A glycine, with no side chain to shield its backbone, sat just past the end of a helix at the heart of this site. Two glutamates, an arginine and a phenylalanine led up to it, and a methionine and a leucine offered nonpolar surface nearby. The target was a DUF4351 domain-containing protein from Desulfotomaculum sp., possibly a single domain of it, and the binder was a 79-residue minibinder. All structures and outcomes described here came from computation, and none was measured experimentally.

Target sequence: MLREASIVQDWIKEGMEEGMEKGMEKGEIKALQEAILDILEERFGMSKKNIGKKIKAIDDPVFLKSLHRKTVKVASLEEFAKLMEEAFQ

Starting binder sequence: MSEKAKEFIEQLRKGGYSERYVKRVERLLENPEGNRAELAQILSNVKREAKTPGKEFYIQDPEIAKRLYELAEELLKQL

Predicted structure:
């Protein structure tokens, strides 16, 4: 009984940890998507309607982190568009 | 604000630029001498964006793009 209760507590803890990790990842993805959209509007005047669907379709946080850094650095909207083509091969 | 600057703002709206961006550019154009560096960057960016109309993320209407390019070039010379 004590052993069985300890096993159940381990499963609950593991489920809570997995749920928190997925929630943090989704939050990170959303934050990166919004940051990229805000930078594009600030730097190039892009309407979020024009590009929002494509950016919000990217759910890879590693790629989004790289894209976020590059969005600050690209010399032009054309350079950004090339980065997007890479994302949607 | 000059006639060319007023037309530039109208063409930005028609070109699909966000209203927040358009209003910021309009405020900057009310004092071009005080905003030279920022305006130079914006006008240069719009000029580049106008070169390839019709592509995704770009100005879609080629006539608007042509006019934006011409106006941006003229306004840059006035800075």
């Amino acid at each position: 009984m004590l052993r069985e209760a300890s096993i159940v507590q381990d499963w609950i803890k593991e489920g809570m940890e997995e749920g928190m990790e997925k929630g943090m990842e989704k939050g990170e993805i959303k934050a990166l998507q919004e940051a990229i959209l805000d930078i594009l509007e600030e730097r190039f005047g892009m309407s979020k309607k024009n590009i929002g669907k494509k950016i919000k379709a990217i759910d890879d946080p590693v790629f989004l982190k790289s894209l976020h850094r590059k969005t600050v650095k690209v010399a032009s909207l054309e350079e950004f568009a090339k980065l997007m083509e890479e994302a949607f091969q | 604000m000059s006639e060319k600057a007023k037309e530039f703002i109208e063409q930005l709206r028609k070109g699909g630029y966000s209203e927040r961006y358009v209003k910021r550019v309009e405020r900057l154009l009310e004092n071009p001498e005080g905003n030279r560096a920022e305006l130079a960057q914006i006008l240069s960016n719009v000029k580049r964006e106008a070169k390839t109309p019709g592509k995704e993320f770009y100005i879609q209407d080629p006539e608007i793009a042509k006019r934006l390019y011409e106006l941006a070039e003229e306004l840059l010379k006035q800075l």

In the starting model, binder residues 17 to 24 met the target from Glu41 to Gly45. The binder's third helix and the loop after it lay against a second area around target Leu77. Each design was made from, and compared with, the best so far, called the working design. Mutated residues always belong to the binder.

The first design had histidine in place of Arg20, tryptophan in place of Glu49 and glycine in place of Phe57. It came out far behind in the prediction, with no reliable placement on the target. Glu49 had rested against target Leu77, and Phe57 against a largely nonpolar patch of Ile51, Lys54, Leu77, Ala81 and Met84. Bulk was added at one position and removed at the other, but no single mutation could be blamed.

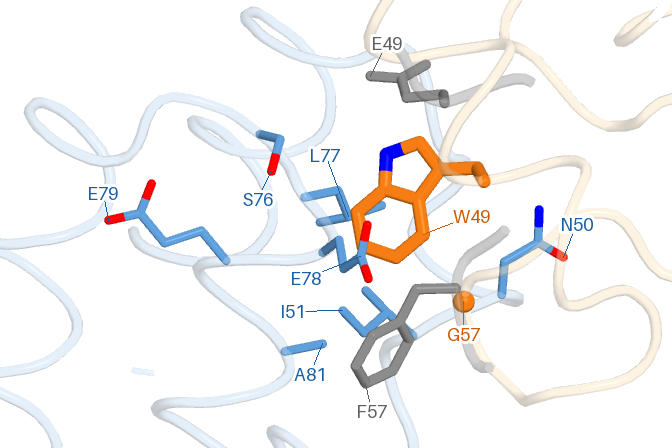
Gly57 and Trp49 near target Ile51, Leu77 and Ala81, with old side chains gray, new ones orange and target residues blue. Each close-up shows one of several predicted models, with close polar atoms joined by dashes; the text follows the consensus of the predictions, so the two can differ.

Glutamate in place of Arg48 left the prediction about level, and the working design stood. The arginine had leaned on target Ser76, whereas the glutamate lay near the like charge of target Glu78. That this reversal was tolerated suggested that position 48 contributed little here.

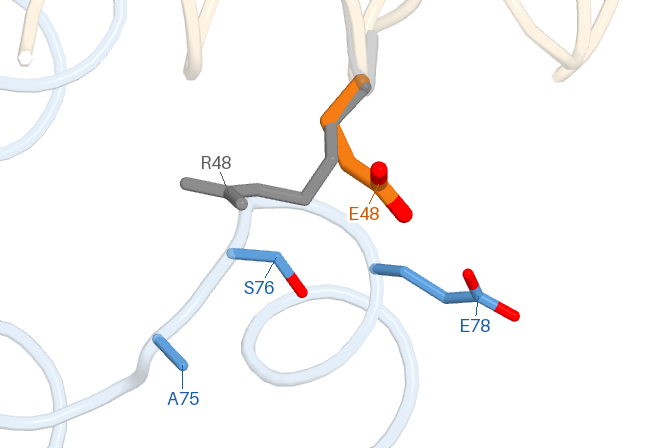
Glu48 with target Ala75, Ser76 and Glu78.

With glycine in place of Glu49, lysine in place of Glu56 and isoleucine in place of Phe57, the design came out behind. Position 49 lost its hold on target Leu77, and position 56 its salt bridge to target Lys54. Ile57 still found nonpolar partners, and binder Arg48 gained a hydrogen bond to the backbone of target Ala75, but these apparently did not make up for the losses.

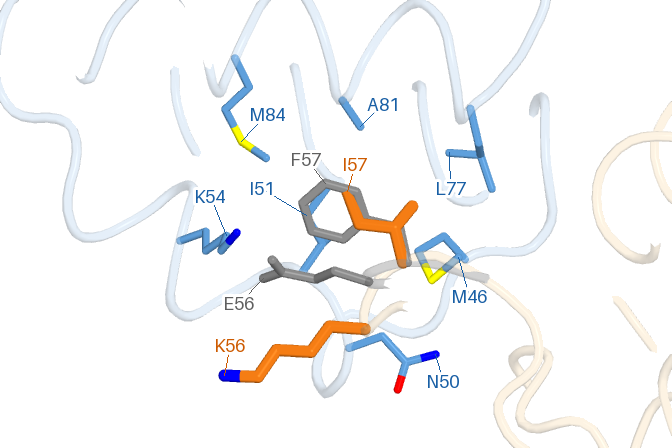
Ile57 and Lys56 with target Met46, Ile51, Lys54 and Leu77.

Aspartate in place of Ser18, threonine in place of Arg36 and glycine in place of Tyr58 together made little predicted difference and were not kept. Ser18 had hydrogen-bonded to target Glu41. Asp18 put a negative charge beside that glutamate, but kept the backbone bond to target Gly45 and added bonds to target Ser47. Gly58 only grazed target Leu77, where the tyrosine had rested, and position 36 stayed out of contact. Gains and losses may have cancelled.

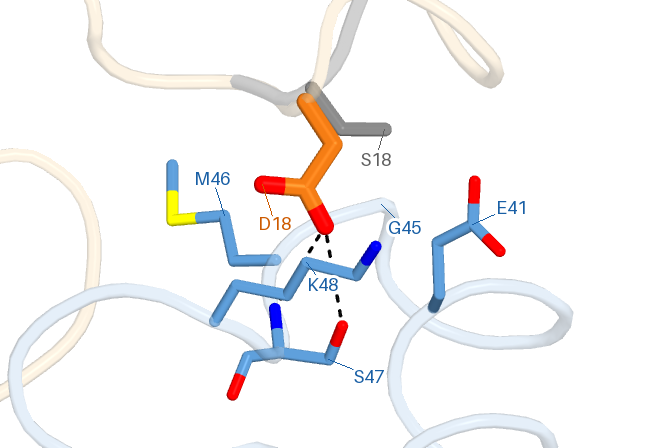
Asp18 with target Glu41, Gly45, Met46 and Ser47.

Phenylalanine in place of Arg20, leucine in place of Glu49 and arginine in place of Phe57 put the design far behind in the prediction. No dependable complex emerged. The mutations removed both charged groups from positions 20 and 49 and brought a charge to the nonpolar patch beside target Leu77, any of which might have mattered.

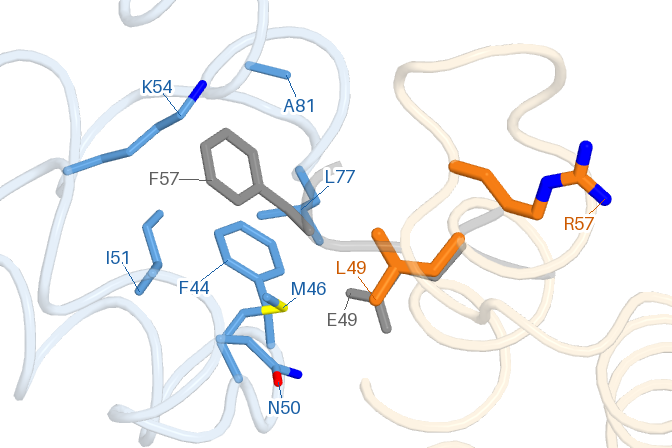
Arg57 and Leu49, overlaid on the earlier pose, with target Phe44, Ile51 and Leu77.

A design carrying histidine in place of Ser18, methionine in place of Asn45 and leucine in place of Phe57 also came out far behind. Its position on the target was uncertain. Ser18 had bonded to target Glu41 and Gly45, and Asn45 had brushed target Arg43 and Phe44. Larger side chains may have fitted poorly there, although the effect of Leu57 could not be separated.

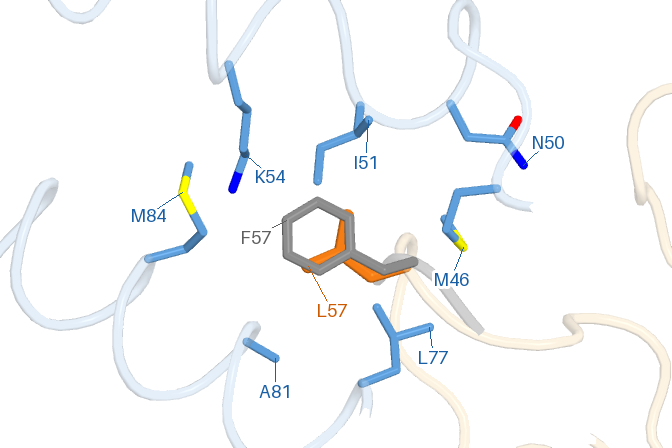
Leu57, overlaid on the earlier pose, with target Met46, Ile51, Leu77 and Ala81.

Histidine in place of Tyr17 came out behind on its own. Both rings lay against target Gly45, so the contacts did not show why. A glycine lets a flat ring approach the backbone closely, and the smaller, more polar histidine may have covered it less well.

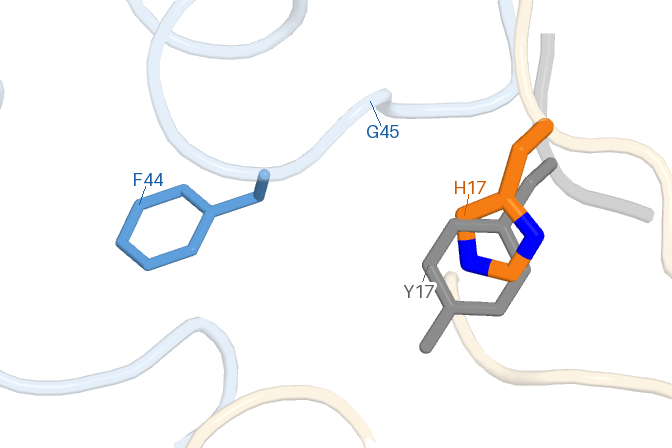
His17 with target Phe44 and Gly45.

The prediction fell far behind for glutamate in place of Arg24 combined with isoleucine in place of both Glu56 and Phe57. The binder could not be placed with confidence. Arg24 had formed a salt bridge with target Glu42 and a hydrogen bond to its backbone, so a glutamate there would probably be repelled. The salt bridge from Glu56 to target Lys54 was sacrificed as well.

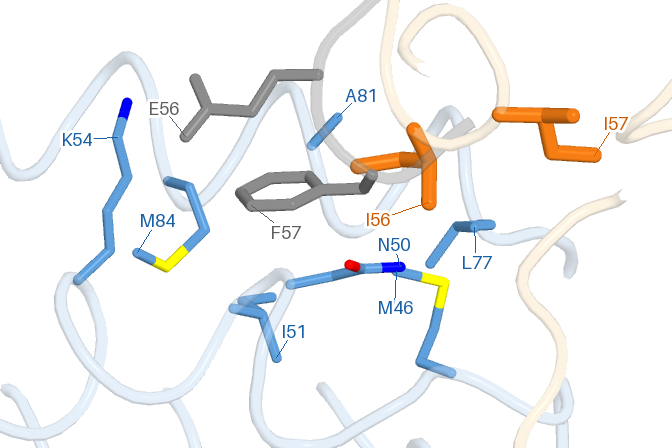
Ile57 and Ile56, overlaid on the earlier pose, with target Ile51, Lys54 and Leu77.

Glutamine in place of Asn45 came out behind in the prediction. Where the asparagine had made only glancing contact, the longer amide hydrogen-bonded to the backbone of target Arg43 and pressed against Phe44. Binder Arg20 also gained a salt bridge to target Glu42. These added contacts left the setback unexplained.

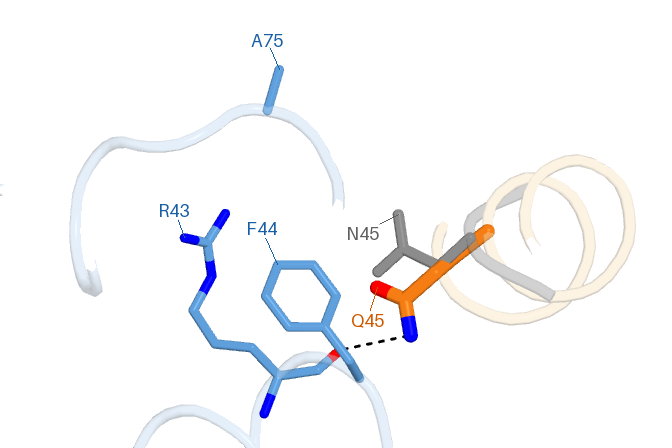
Gln45 with target Arg43, Phe44 and Ala75.

Glutamine in place of Glu49 came out ahead and entered the working design. It kept the contact with target Leu77 and added a hydrogen bond to the backbone of target Phe44, while binder Arg48 bonded to the backbone of Ala75. An amide can donate a hydrogen to a backbone carbonyl, which a charged carboxylate cannot, and this probably explained the gain.

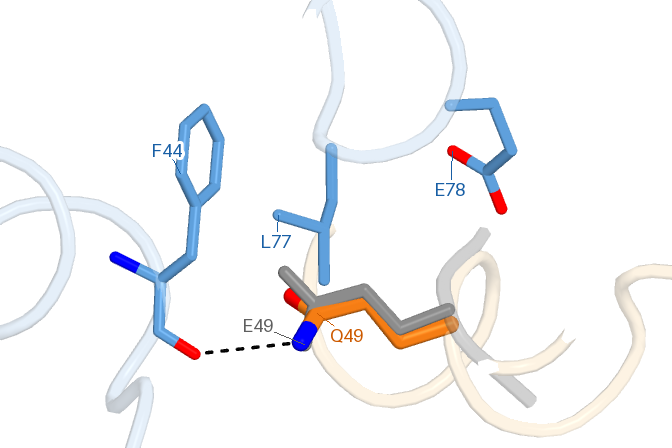
Gln49 with target Phe44, Leu77 and Glu78.

Methionine in place of Ser18, valine in place of Arg24 and methionine in place of Phe57 left the design far behind in the prediction. Met18 preserved the backbone bond to target Gly45 but lost the hydrogen bond to Glu41. Val24 could not replace the arginine's bonds to target Glu42, Met57 made no lasting contact, and Gln49 slipped off target Leu77. Both halves of the interface had thinned.

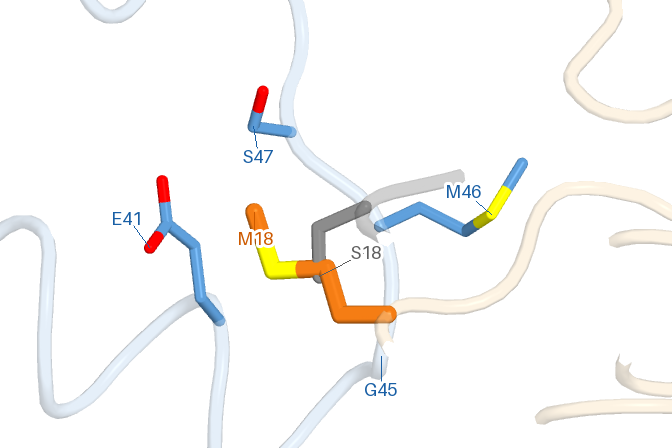
Met18 with target Glu41, Gly45, Met46 and Ser47.

With lysine in place of Tyr21, tyrosine in place of Thr52 and valine in place of Tyr58, the design came out far behind, lacking a trustworthy docked model. Tyr21 had covered target Phe44 and Gly45, a surface that a flexible, charged lysine would probably suit less well. Tyr58 had met target Leu77 and Thr52 had skimmed Glu78, so the cause remained open.

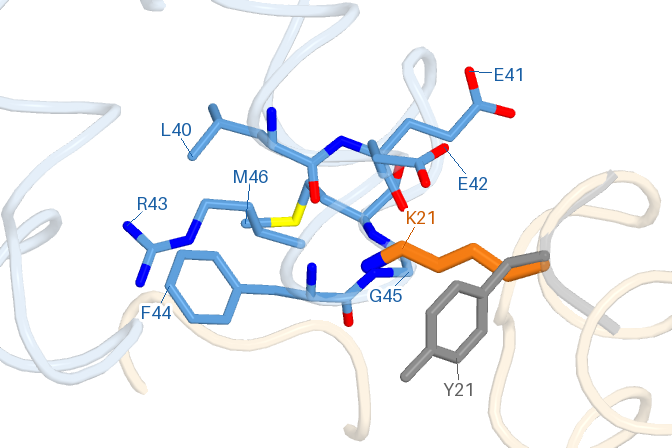
Lys21, overlaid on the earlier pose, with target Glu41, Phe44 and Gly45.

Lysine in place of Arg20, serine in place of Glu56 and isoleucine in place of Tyr58 came out ahead, and all three joined Gln49 in the working design. Lys20 stayed against target Glu41 without the arginine's salt bridge. Glu56 had already lost steady contact, and Ser56 just reached target Leu77. Ile58 lay against both Met46 and Leu77 of the target, while binder Phe57 left Leu77 and Arg48 released Ala75. The branched nonpolar side chain may have suited that patch, though the credit belonged to the set.

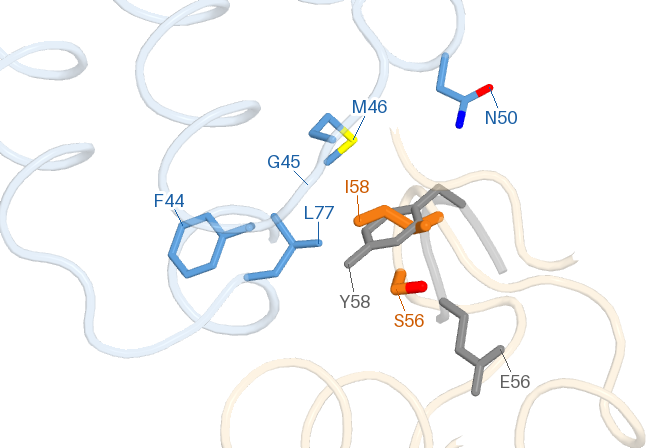
Ile58 and Ser56 with target Gly45, Met46, Asn50 and Leu77.

Glycine in place of Phe57, this time alone, came out ahead in the prediction and was carried forward. The ring had lain against target Met46, Ile51, Phe80 and Ala81, whereas the glycine scarcely reached Asn50. However, binder Ile58 now extended to target Gly45, and Arg48 regained its bond to Ala75. A more flexible loop may have let these neighbours settle better. In this background, at least, the large ring was dispensable.

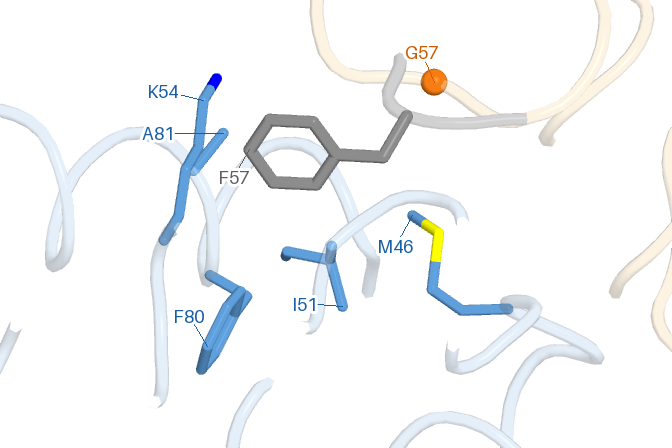
Gly57 with target Met46, Ile51, Phe80 and Ala81.

Arginine in place of Tyr17, phenylalanine in place of Tyr21 and glutamine in place of Ser56 sent the design far behind. No convincing arrangement of the two proteins was found. Both tyrosines had lain over target Gly45, and Ser56 had been peripheral. Losing the ring at 17 or the hydroxyl at 21 was a plausible cause, but neither was isolated.

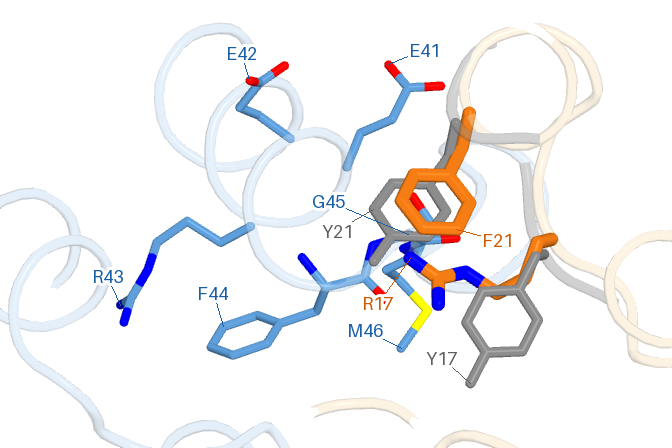
Phe21 and Arg17, overlaid on the earlier pose, with target Glu41, Phe44 and Gly45.

The combination of phenylalanine in place of Tyr17, proline in place of Ser18 and tyrosine in place of Lys20 came out far behind in the prediction, again without a secure placement. Ser18 and Lys20 had both met target Glu41. Proline has neither a hydroxyl nor a backbone amide hydrogen, so it may have disrupted the bonds to target Glu41 and Gly45.

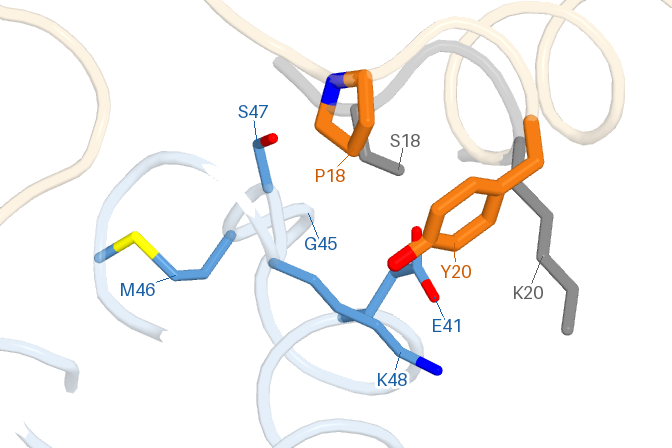
Pro18 and Tyr20, overlaid on the earlier pose, with target Glu41, Gly45 and Ser47.

Leucine in place of Gln49 was enough by itself to put the design far behind. Leucine still touched target Leu77 but could not hydrogen-bond to the Phe44 backbone, and binder Arg48 lost its bond to Ala75. Together with the earlier glutamate comparison, this suggested that the position needed a hydrogen-bond donor as well as nonpolar contact.

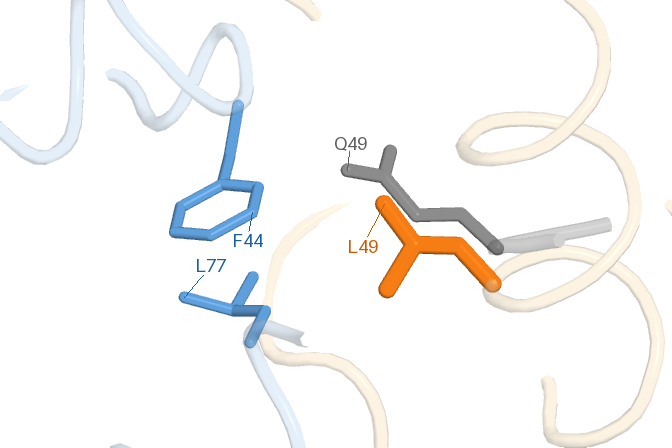
Leu49 with target Phe44 and Leu77.

A design with arginine in place of Tyr21, aspartate in place of Arg24 and serine in place of Gln49 came out far behind, and its binding geometry was unresolved. It removed the ring over target Phe44 and Gly45, reversed the charge that had faced target Glu42, and shortened the donor to the Phe44 backbone. Any of these could have contributed.

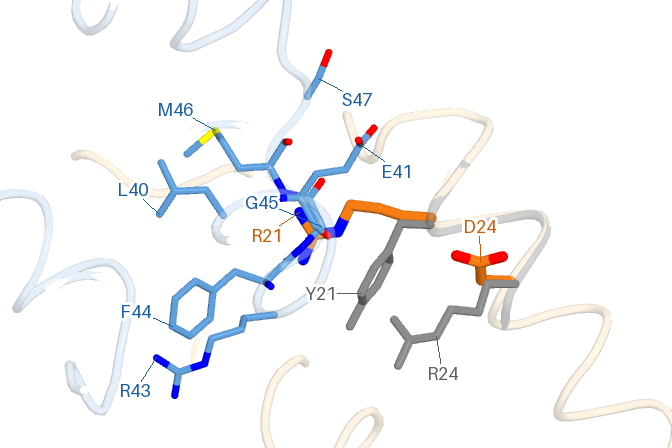
Arg21 and Asp24, overlaid on the earlier pose, with target Glu41, Phe44 and Gly45.

Phenylalanine in place of Tyr17 came out about even in the prediction and was not adopted. Its ring lay on target Gly45 as the tyrosine's had. Given the histidine result, the six-membered ring seemed to matter more than the hydroxyl.

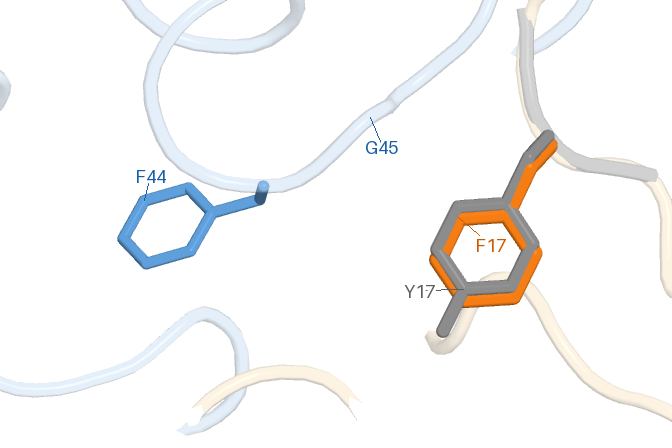
Phe17 with target Phe44 and Gly45.

The best design overall therefore carried Lys20, Gln49, Ser56, Gly57 and Ile58. It came out far ahead of the starting binder in the prediction, with a confidently modelled interface.

Final binder sequence: MSEKAKEFIEQLRKGGYSEKYVKRVERLLENPEGNRAELAQILSNVKRQAKTPGKSGIIQDPEIAKRLYELAEELLKQL

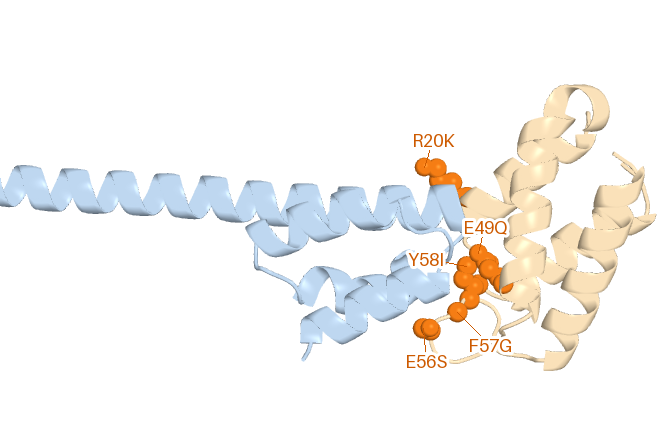
The whole final complex, with the target pale blue, the binder pale orange and side chains that differ from the start as orange spheres.

The predictions favored a binder that gripped the target's helix end and loop, from Glu41 to Met46, together with Leu77. The clearest preferences were for glutamine at binder position 49, bonding to the Phe44 backbone while touching Leu77, and tyrosine or phenylalanine at 17, over Gly45. Asparagine was preferred to glutamine at 45, and in the final model it bonded to the Arg43 backbone. Glycine at 57 was favored once Lys20, Gln49, Ser56 and Ile58 were present.

Support for the other positions came from contacts and combined mutations. It pointed to a small polar residue at 18, bonding to target Glu41 and through its backbone to Gly45, tyrosine at 21 over Phe44 and Gly45, arginine at 24 opposite Glu42, and isoleucine at 58 against Met46 and Leu77. The predictions argued against leucine or glutamate at 49 and histidine at 17 and, less certainly, against charged residues at 21, proline or bulky residues at 18, and loss of the positive charge at 24.